# Notes on an Antibody Interface with a Strand-Built Bacterial Domain

## The site and the starting interface

The target is a DUF1653 domain-containing protein from Gammaproteobacteria, and the binder is an antibody Fv. The site sets a mixed chemical problem. Strands and loops present tyrosines and a tryptophan, which reward close nonpolar contact, but lysine, arginine, aspartate and glutamate lie among them and need polar or oppositely charged partners. A good binder must serve both needs at once.

Nothing here was made or tested in a laboratory: the structures and the effects on binding are all computed.

Target sequence: MSNSPERDNSLERDNSPERTNSPEPDIARGYYQHYKGAYYQVIDLARHSETEEWLVIYRPLYGDSGLWARPATMFAENVTIAGEELARFAFIGSQPPA

Starting design, heavy and light chains: VH: EVQLVESGGGLVQPGGSLRLSCAASGFTLSRAYMHWVRQAPGKGLEWVASIIPIIGITSYADSVKGRFTISADTSKNTAYLQMNSLRAEDTAVYYCARMNFGEPSPSQSDSDKDYWGQGTLVTVSS VL: DIQMTQSPSSLSASVGDRVTITCRASQSIYLVLAWYQQKPGKAPKLLIYSAFILASGVPSRFSGSRSGTDFTLTISSLQPEDFATYYCQQLSSGYTFGQGTKVEIK

Predicted complex (target, then binder):
């Protein structure tokens, strides 16, 4: 949890979230189902220009379908519900859900 | 307030056609997942068709594939179910429903509430 | 289509009883399973989504659980307003329902 958006390359912490040579996360582009049931599309991955952390660029397949950005680690994390550890976003494939 | 109102039900002969409408208010239909679910008298719920308007994807139960078509008209905020080649077993109350549970960000708590219309009766009888 | 096999088709119970209803999916459906309550002449009402999560306003006596492709709705202490028909629904591929379980007063 970083308060980075308001800091240009002035992050004072010794351990920047991502290094310039950090590999792209293993997060496939395509369609995902959130554990609550709604569908999302990962459009691409991008680096944050100030923190250099990897971001997942995605859109919900509902609402205004606007683009969202979420740190790759947070996108890929599991959630715990009723004692079960589950993917927050489960990959469906490169094709839209049927 | 979200409301869904079905219309277009009625009596039709086997082999006939009918178009159901689902007028939505309180939300923009093109921004939701829309479903048709039917219930024959004294029987259980049966999913019929769904549309994800933002990407134009439709899906159908095996029992209606090739005969029914779901669509949406965003200018009228209305979903439709075109029913062709109707059979006696299609006799049912037809509901439209919105059943989407999303969380685009932690601060945006989507409604945990499903929305259903009151249903429209379709009777297929000779 | 994914088949949802719901059991029992009906049961009789008294106020205060613990009631369990099960649904088995014909294949893995992850967690995208909902439970609905329906009273005669009314549209269904969502009780539980994502197999475990109570919908807003639903009493805590309702709970959901999963073991593999078997899903269970439990009412820990049946109340007079709980006599209704209950349905499971998978939302993984298509949106198919179980056959329903009618809970009747004993």

Binder residues carry the label heavy or light and are numbered sequentially along each chain. At the start, the heavy chain covered target residues Ala38 to Tyr40 and the loop from Leu61 to Ser65, while its CDR-H3 reached Trp68. The light chain covered Gln33, Tyr35 and the strand around Glu84 and Leu86.

## The CDR-H2 rim, CDR-H3 and CDR-L1

Step 1 was the mutation heavy Ile57Leu, in CDR-H2. It was predicted to be harmless, with no real gain, so the parent was kept. Ile57 lay against target Pro96, and Leu57 touched Pro96 and Pro97. The two side chains are equally greasy and similar in size, which probably explains the tie.

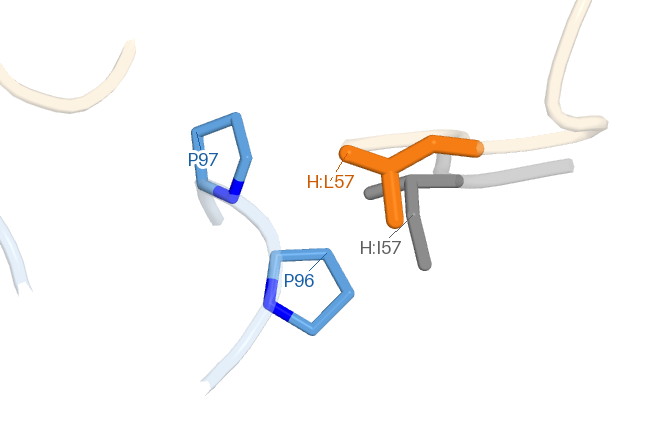
Heavy Ile57Leu near target Pro96 and Pro97, with the old side chain in gray, the new one in orange and the target's residues in blue. Here and below, any dashes link polar atoms that lie close in one sampled model; some don't hold up in repeat predictions, and the text doesn't count them.

Step 2 paired heavy Asn100Asp, in CDR-H3, with light Val32Leu, in CDR-L1. Predicted affinity rose plainly, and the double mutant became the parent. Asn100 had made no lasting contact with the target; Asp100 met Tyr62. Light Val32 had touched Gln33, and the longer Leu32 also reached Tyr35, so a better-filled nonpolar contact is one plausible reason. The pair was not separated, so neither mutation can claim the gain.

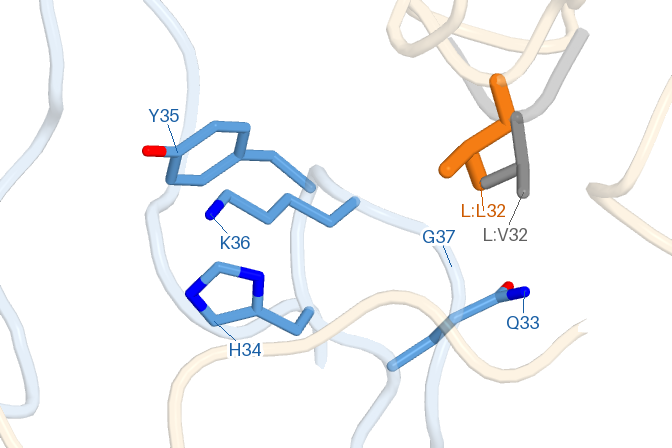
Light Val32Leu, with target Gln33, His34, Tyr35, Lys36 and Gly37.

## CDR-H1, CDR-H2 and the CDR-H3 loop

Step 3 combined heavy Tyr33Phe, in CDR-H1, with heavy Pro104Ser, in CDR-H3. The predicted effect was negative, and the parent stayed. The Tyr33 side chain had hydrogen-bonded to the backbone of Tyr39 and Leu61 while touching Ala38, Tyr39, Leu61 and Tyr62. Phe33 kept only the Tyr39 contact. Ser104 added hydrogen bonds to Tyr40 and Tyr62, which evidently did not compensate. The likely cost is the lost hydroxyl, since phenylalanine cannot form those bonds.

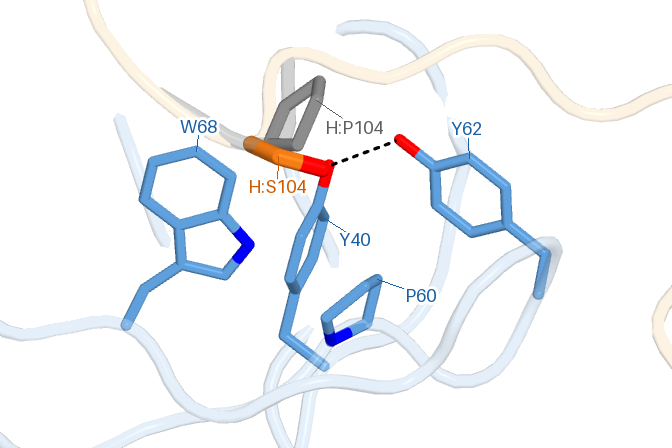
Heavy Pro104Ser, with target Tyr40, Pro60, Tyr62 and Trp68.

Step 4 joined heavy Ser59Lys, in CDR-H2, to heavy Asp100Arg, in CDR-H3. The modelled interface deteriorated, and the parent was retained. By contact alone this is surprising: Lys59 gained a hydrogen bond to Tyr39 and touched Ala98, while Arg100 kept Tyr62 and added Ala38. One inference is charge, because both new side chains are positive and the site already holds several lysines and arginines.

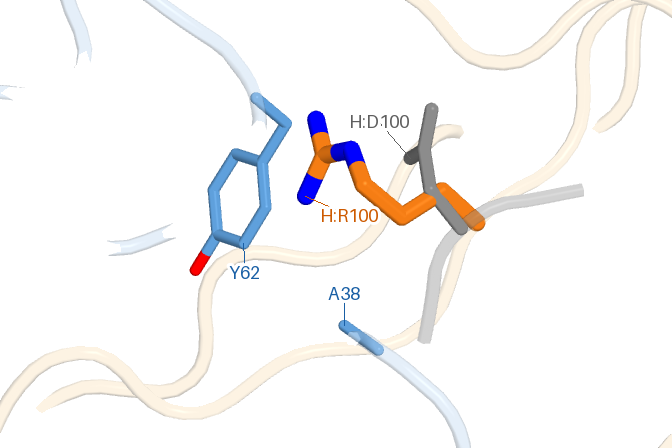
Heavy Asp100Arg, with target Ala38 and Tyr62.

## CDR-H3 opposite the light chain

Step 5 brought together heavy Pro106Leu, in CDR-H3, and light Leu31Arg, in CDR-L1. Predicted affinity fell sharply, so the parent did not change. Pro106 had touched Arg70 and Met74, and light Leu31 had rested on Leu86. The double mutant could not be placed reliably on the target, so there are no new contacts to read. A charged arginine is a poor match for Leu86, but the proline change may be equally to blame.

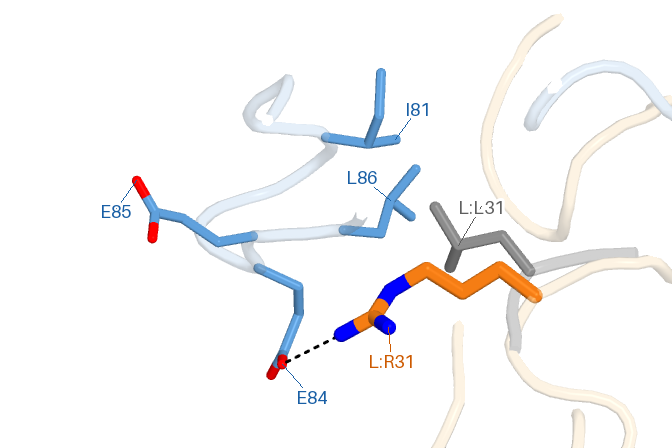
Light Leu31Arg, with target Ile81, Glu84, Glu85 and Leu86.

Step 6 changed two CDR-H3 residues, heavy Phe101Ile and heavy Ser105Thr. The pair was predicted to be harmless, and the parent stood. Ile101 still touched Lys36 and kept its backbone-to-backbone hydrogen bond with Ala38, while Thr105 still met Trp68. The contact at position 101 seems to need a nonpolar side chain more than an aromatic one. Some neighboring contacts of Glu103 and Pro104 vanished without a visible penalty.

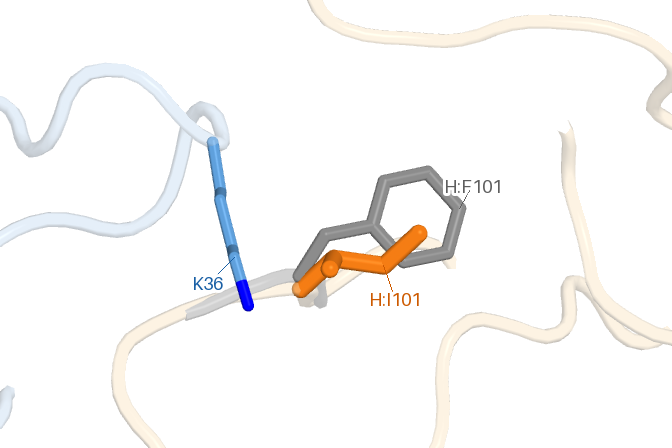
Heavy Phe101Ile beside target Lys36.

Step 7 coupled heavy Ser105Gly, in CDR-H3, with light Phe52Tyr, in CDR-L2. The modelled interface improved plainly, and this version became the parent. Tyr52 kept the contacts of Phe52 with Ile81, Ala82 and Glu84, and added a hydrogen bond to Glu84. Gly105 gave up its predecessor's contact with Trp68, although heavy Pro106 now touched that tryptophan. The new polar contact from Tyr52 is a reasonable explanation, but the share owed to Gly105 is unknown.

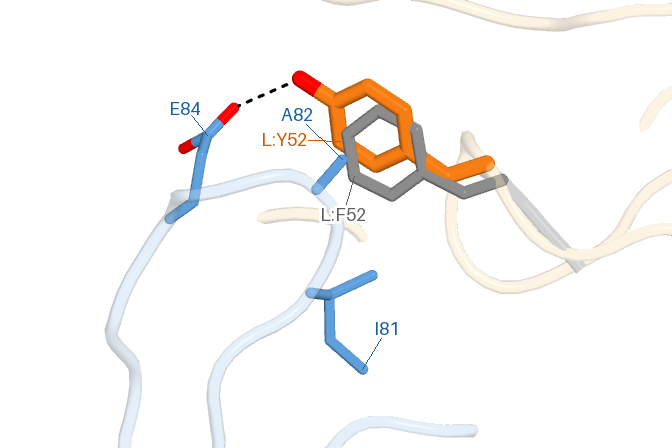
Light Phe52Tyr, with target Ile81, Ala82 and Glu84.

Step 8 put heavy Glu103Ile, in CDR-H3, together with light Tyr52Leu, in CDR-L2. This was predicted to be very harmful, and the parent was kept. Glu103 had been a hub: its side chain hydrogen-bonded to His34 and formed salt bridges with Arg70 and Arg88, while its backbone bonded to Tyr40 and Tyr62. Light Tyr52 had held Glu84. No trustworthy arrangement emerged for the double mutant. Isoleucine cannot pair with two arginines, which may account for much of the loss, though Leu52 also removed a polar group.

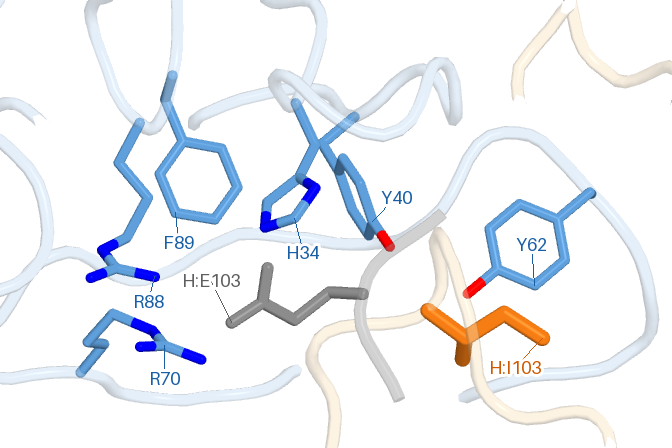
Heavy Glu103Ile, with target His34, Tyr40, Tyr62, Arg70, Arg88 and Phe89.

## Charged positions and the rim of the heavy chain

Step 9 made heavy Asp100Lys and heavy Ser107Thr, both in CDR-H3. Predicted affinity dropped steeply, leaving the parent in place. Lys100 still touched Tyr62, but Thr107 lost the contact Ser107 had made with Asp64. Glu103 also lost its salt bridge with Arg70. As with Arg100 earlier, a positive charge at position 100 coincided with a poorer prediction, though again with a partner mutation.

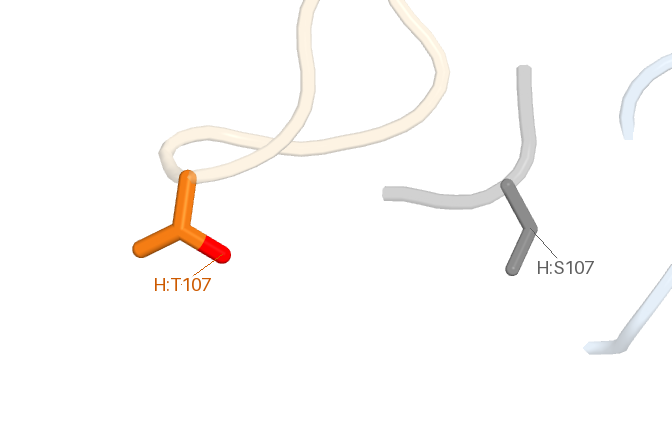
Heavy Ser107Thr, with the old binder laid onto the new pose and no target residue close enough to be drawn.

Step 10 united heavy Arg31Lys, in CDR-H1, and heavy Asp112Tyr, in CDR-H3. The predicted effect was negative, and the parent remained. Lys31 preserved the backbone-to-backbone hydrogen bond with Gly63 and touched Asp64 as well. Asp112 had formed a salt bridge with Lys36; Tyr112 offered a hydrogen bond and surface contact instead. Losing the negative charge opposite Lys36 may be the cost.

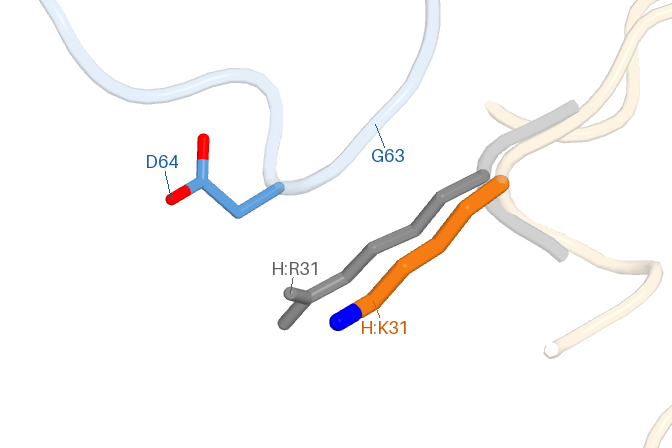
Heavy Arg31Lys, with target Gly63 and Asp64.

Step 11 returned to heavy Ile57Leu in CDR-H2, now on the improved parent. Predicted affinity was essentially unchanged, so the parent stayed. The contact moved from Pro96 to Pro97, one nonpolar surface for another. The Asp112 salt bridge with Lys36 was also missing from this model, a warning against giving that single contact too much weight.

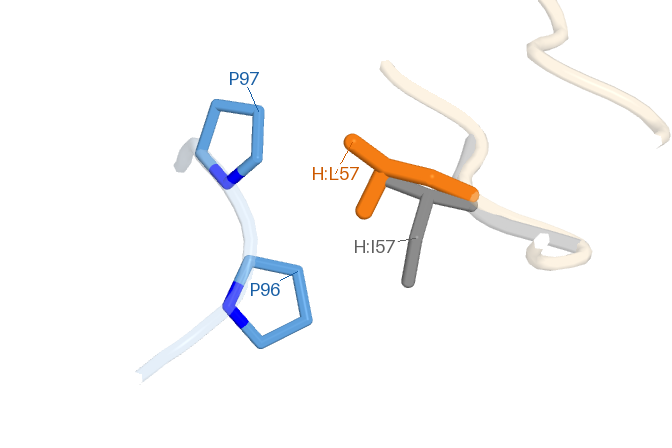
Heavy Ile57Leu on the later parent, with target Pro96 and Pro97.

## CDR-H2, CDR-L1 and CDR-H1

Step 12 shortened two side chains, with heavy Ile52Val in CDR-H2 and light Leu32Val in CDR-L1. The modelled interface deteriorated badly, and the parent was not replaced. Ile52 had lain on Tyr39, but Val52 only grazed Leu61. Leu32 had touched Gln33, Tyr35 and Lys36, whereas Val32 kept just loose contacts in that area. Smaller nonpolar side chains probably filled the interface less well, but the two losses cannot be ranked.

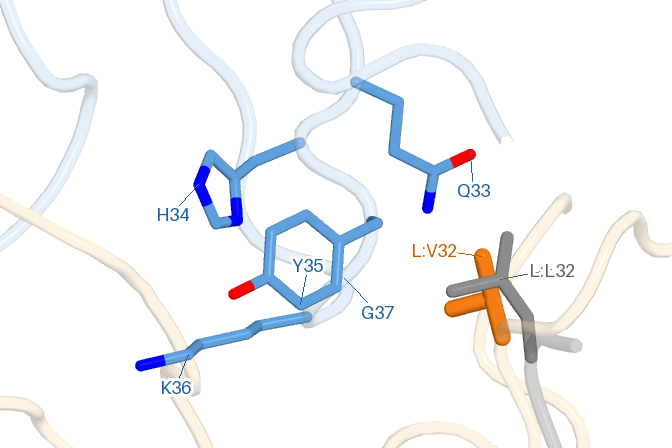
Light Leu32Val, with target Gln33, His34, Tyr35, Lys36 and Gly37.

Step 13 paired heavy Arg31Lys, in CDR-H1, with heavy Phe101Leu, in CDR-H3. Together they were predicted to be neutral, and the parent held. Lys31 retained its backbone bond to Gly63 and formed a salt bridge with Asp64. Leu101 reproduced the contacts of Phe101 with Lys36 and Ala38. Both swaps conserve the main character of the side chain, positive in one case and nonpolar in the other.

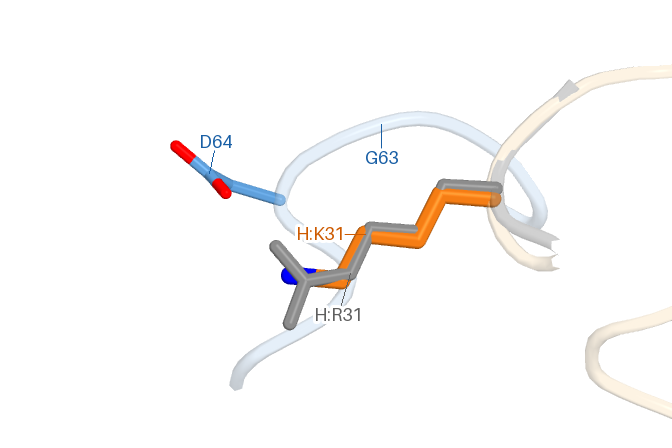
Heavy Arg31Lys, with target Gly63 and Asp64.

Step 14 joined heavy Arg31Met, in CDR-H1, to heavy Ile52Asp, in CDR-H2. The predicted effect was strongly negative, and the parent was unchanged. The double mutant had no dependable placement on the target. Asp52 puts a charge where a greasy side chain had met Tyr39, a likely source of trouble, but Met31 also removed a positive charge and its part is unresolved.

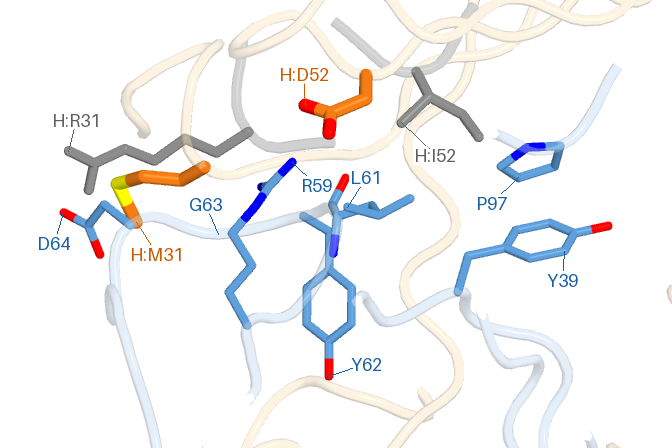
Heavy Arg31Met and Ile52Asp, with target Tyr39, Arg59, Leu61, Tyr62, Gly63, Asp64 and Pro97.

Step 15 was light Tyr30Arg alone, in CDR-L1. It was predicted to be helpful, a plain gain, and it became the parent. By this stage Tyr30 had no lasting contact with the target, while Arg30 hydrogen-bonded to Gln33. Neighboring light Leu31 also touched Glu84. A polar side chain finding a polar partner is the simplest reading, and here the gain belongs to one mutation.

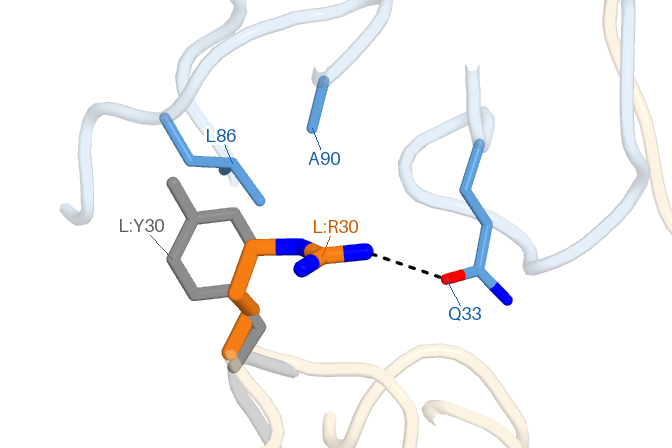
Light Tyr30Arg, with target Gln33, Leu86 and Ala90.

Step 16 combined heavy Arg31Lys and heavy Tyr33Phe, both in CDR-H1. Predicted affinity fell, and the parent was kept. Lys31 again held Gly63 and Asp64. Phe33 lost the hydrogen bond to the Tyr39 backbone and the contacts with Ala38, Leu61 and Tyr62. Since Lys31 had been harmless beside Leu101, the missing tyrosine hydroxyl is the likelier culprit.

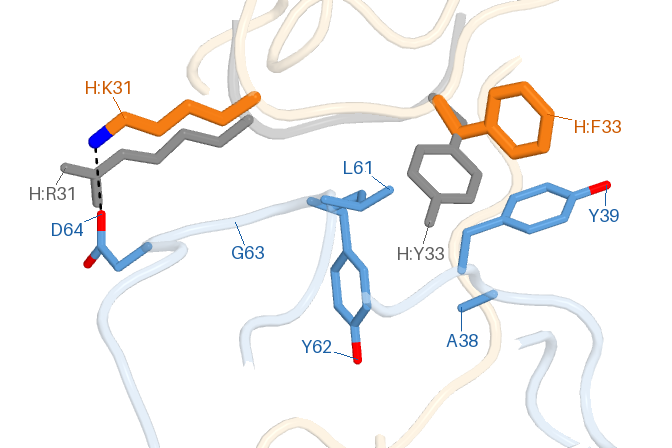
Heavy Tyr33Phe and Arg31Lys, with target Ala38, Tyr39, Leu61, Tyr62, Gly63 and Asp64.

## The resulting design

The overall best is the parent from step 15. It carries heavy Asn100Asp and Ser105Gly with light Tyr30Arg, Val32Leu and Phe52Tyr. Its predicted affinity is far above that of the starting design, although confidence in the modelled interface is only moderate.

Final design, heavy and light chains: VH: EVQLVESGGGLVQPGGSLRLSCAASGFTLSRAYMHWVRQAPGKGLEWVASIIPIIGITSYADSVKGRFTISADTSKNTAYLQMNSLRAEDTAVYYCARMDFGEPGPSQSDSDKDYWGQGTLVTVSS VL: DIQMTQSPSSLSASVGDRVTITCRASQSIRLLLAWYQQKPGKAPKLLIYSAYILASGVPSRFSGSRSGTDFTLTISSLQPEDFATYYCQQLSSGYTFGQGTKVEIK

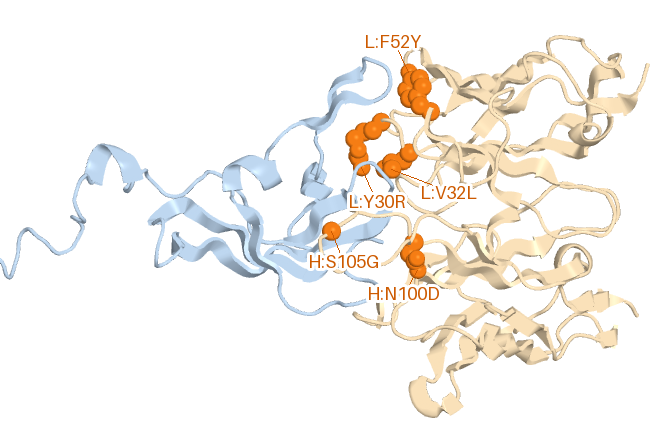
The whole final complex, with the target in pale blue, the binder in pale orange and the side chains that differ from the start as orange spheres.

## What this target wants from a binder

The predictions favor a tyrosine at heavy 33, where a side chain must both touch the tyrosine-rich surface and hydrogen-bond to the Tyr39 backbone; phenylalanine did worse in two different pairings. They also favor glutamate at heavy 103, facing His34, Arg70 and Arg88, though its one replacement came with a second mutation.

Nonpolar bulk appears to suit heavy 52, against Tyr39, and light 32, against Gln33, Tyr35 and Lys36. Valine at both together was costly, as was the pairing that put aspartate at heavy 52. Leucine at light 31 also looks worth keeping, with the same doubt.

On the light chain, arginine at position 30 has the clearest support because it was tested alone. Tyrosine at 52, able to bond with Glu84, is favored less certainly, since it arrived with heavy Gly105.

Some positions are forgiving. Heavy 57 accepts isoleucine or leucine, heavy 101 seems to accept phenylalanine, isoleucine or leucine, and heavy 31 seems to accept arginine or lysine.

What to avoid is positive charge at heavy 100, where both lysine and arginine accompanied losses and aspartate accompanied a gain. Replacing Asp112, near Lys36, also looks unwise, but that evidence is thinner. The broad lesson is to match greasy side chains to the tyrosines, and opposite charges to the arginines and lysine.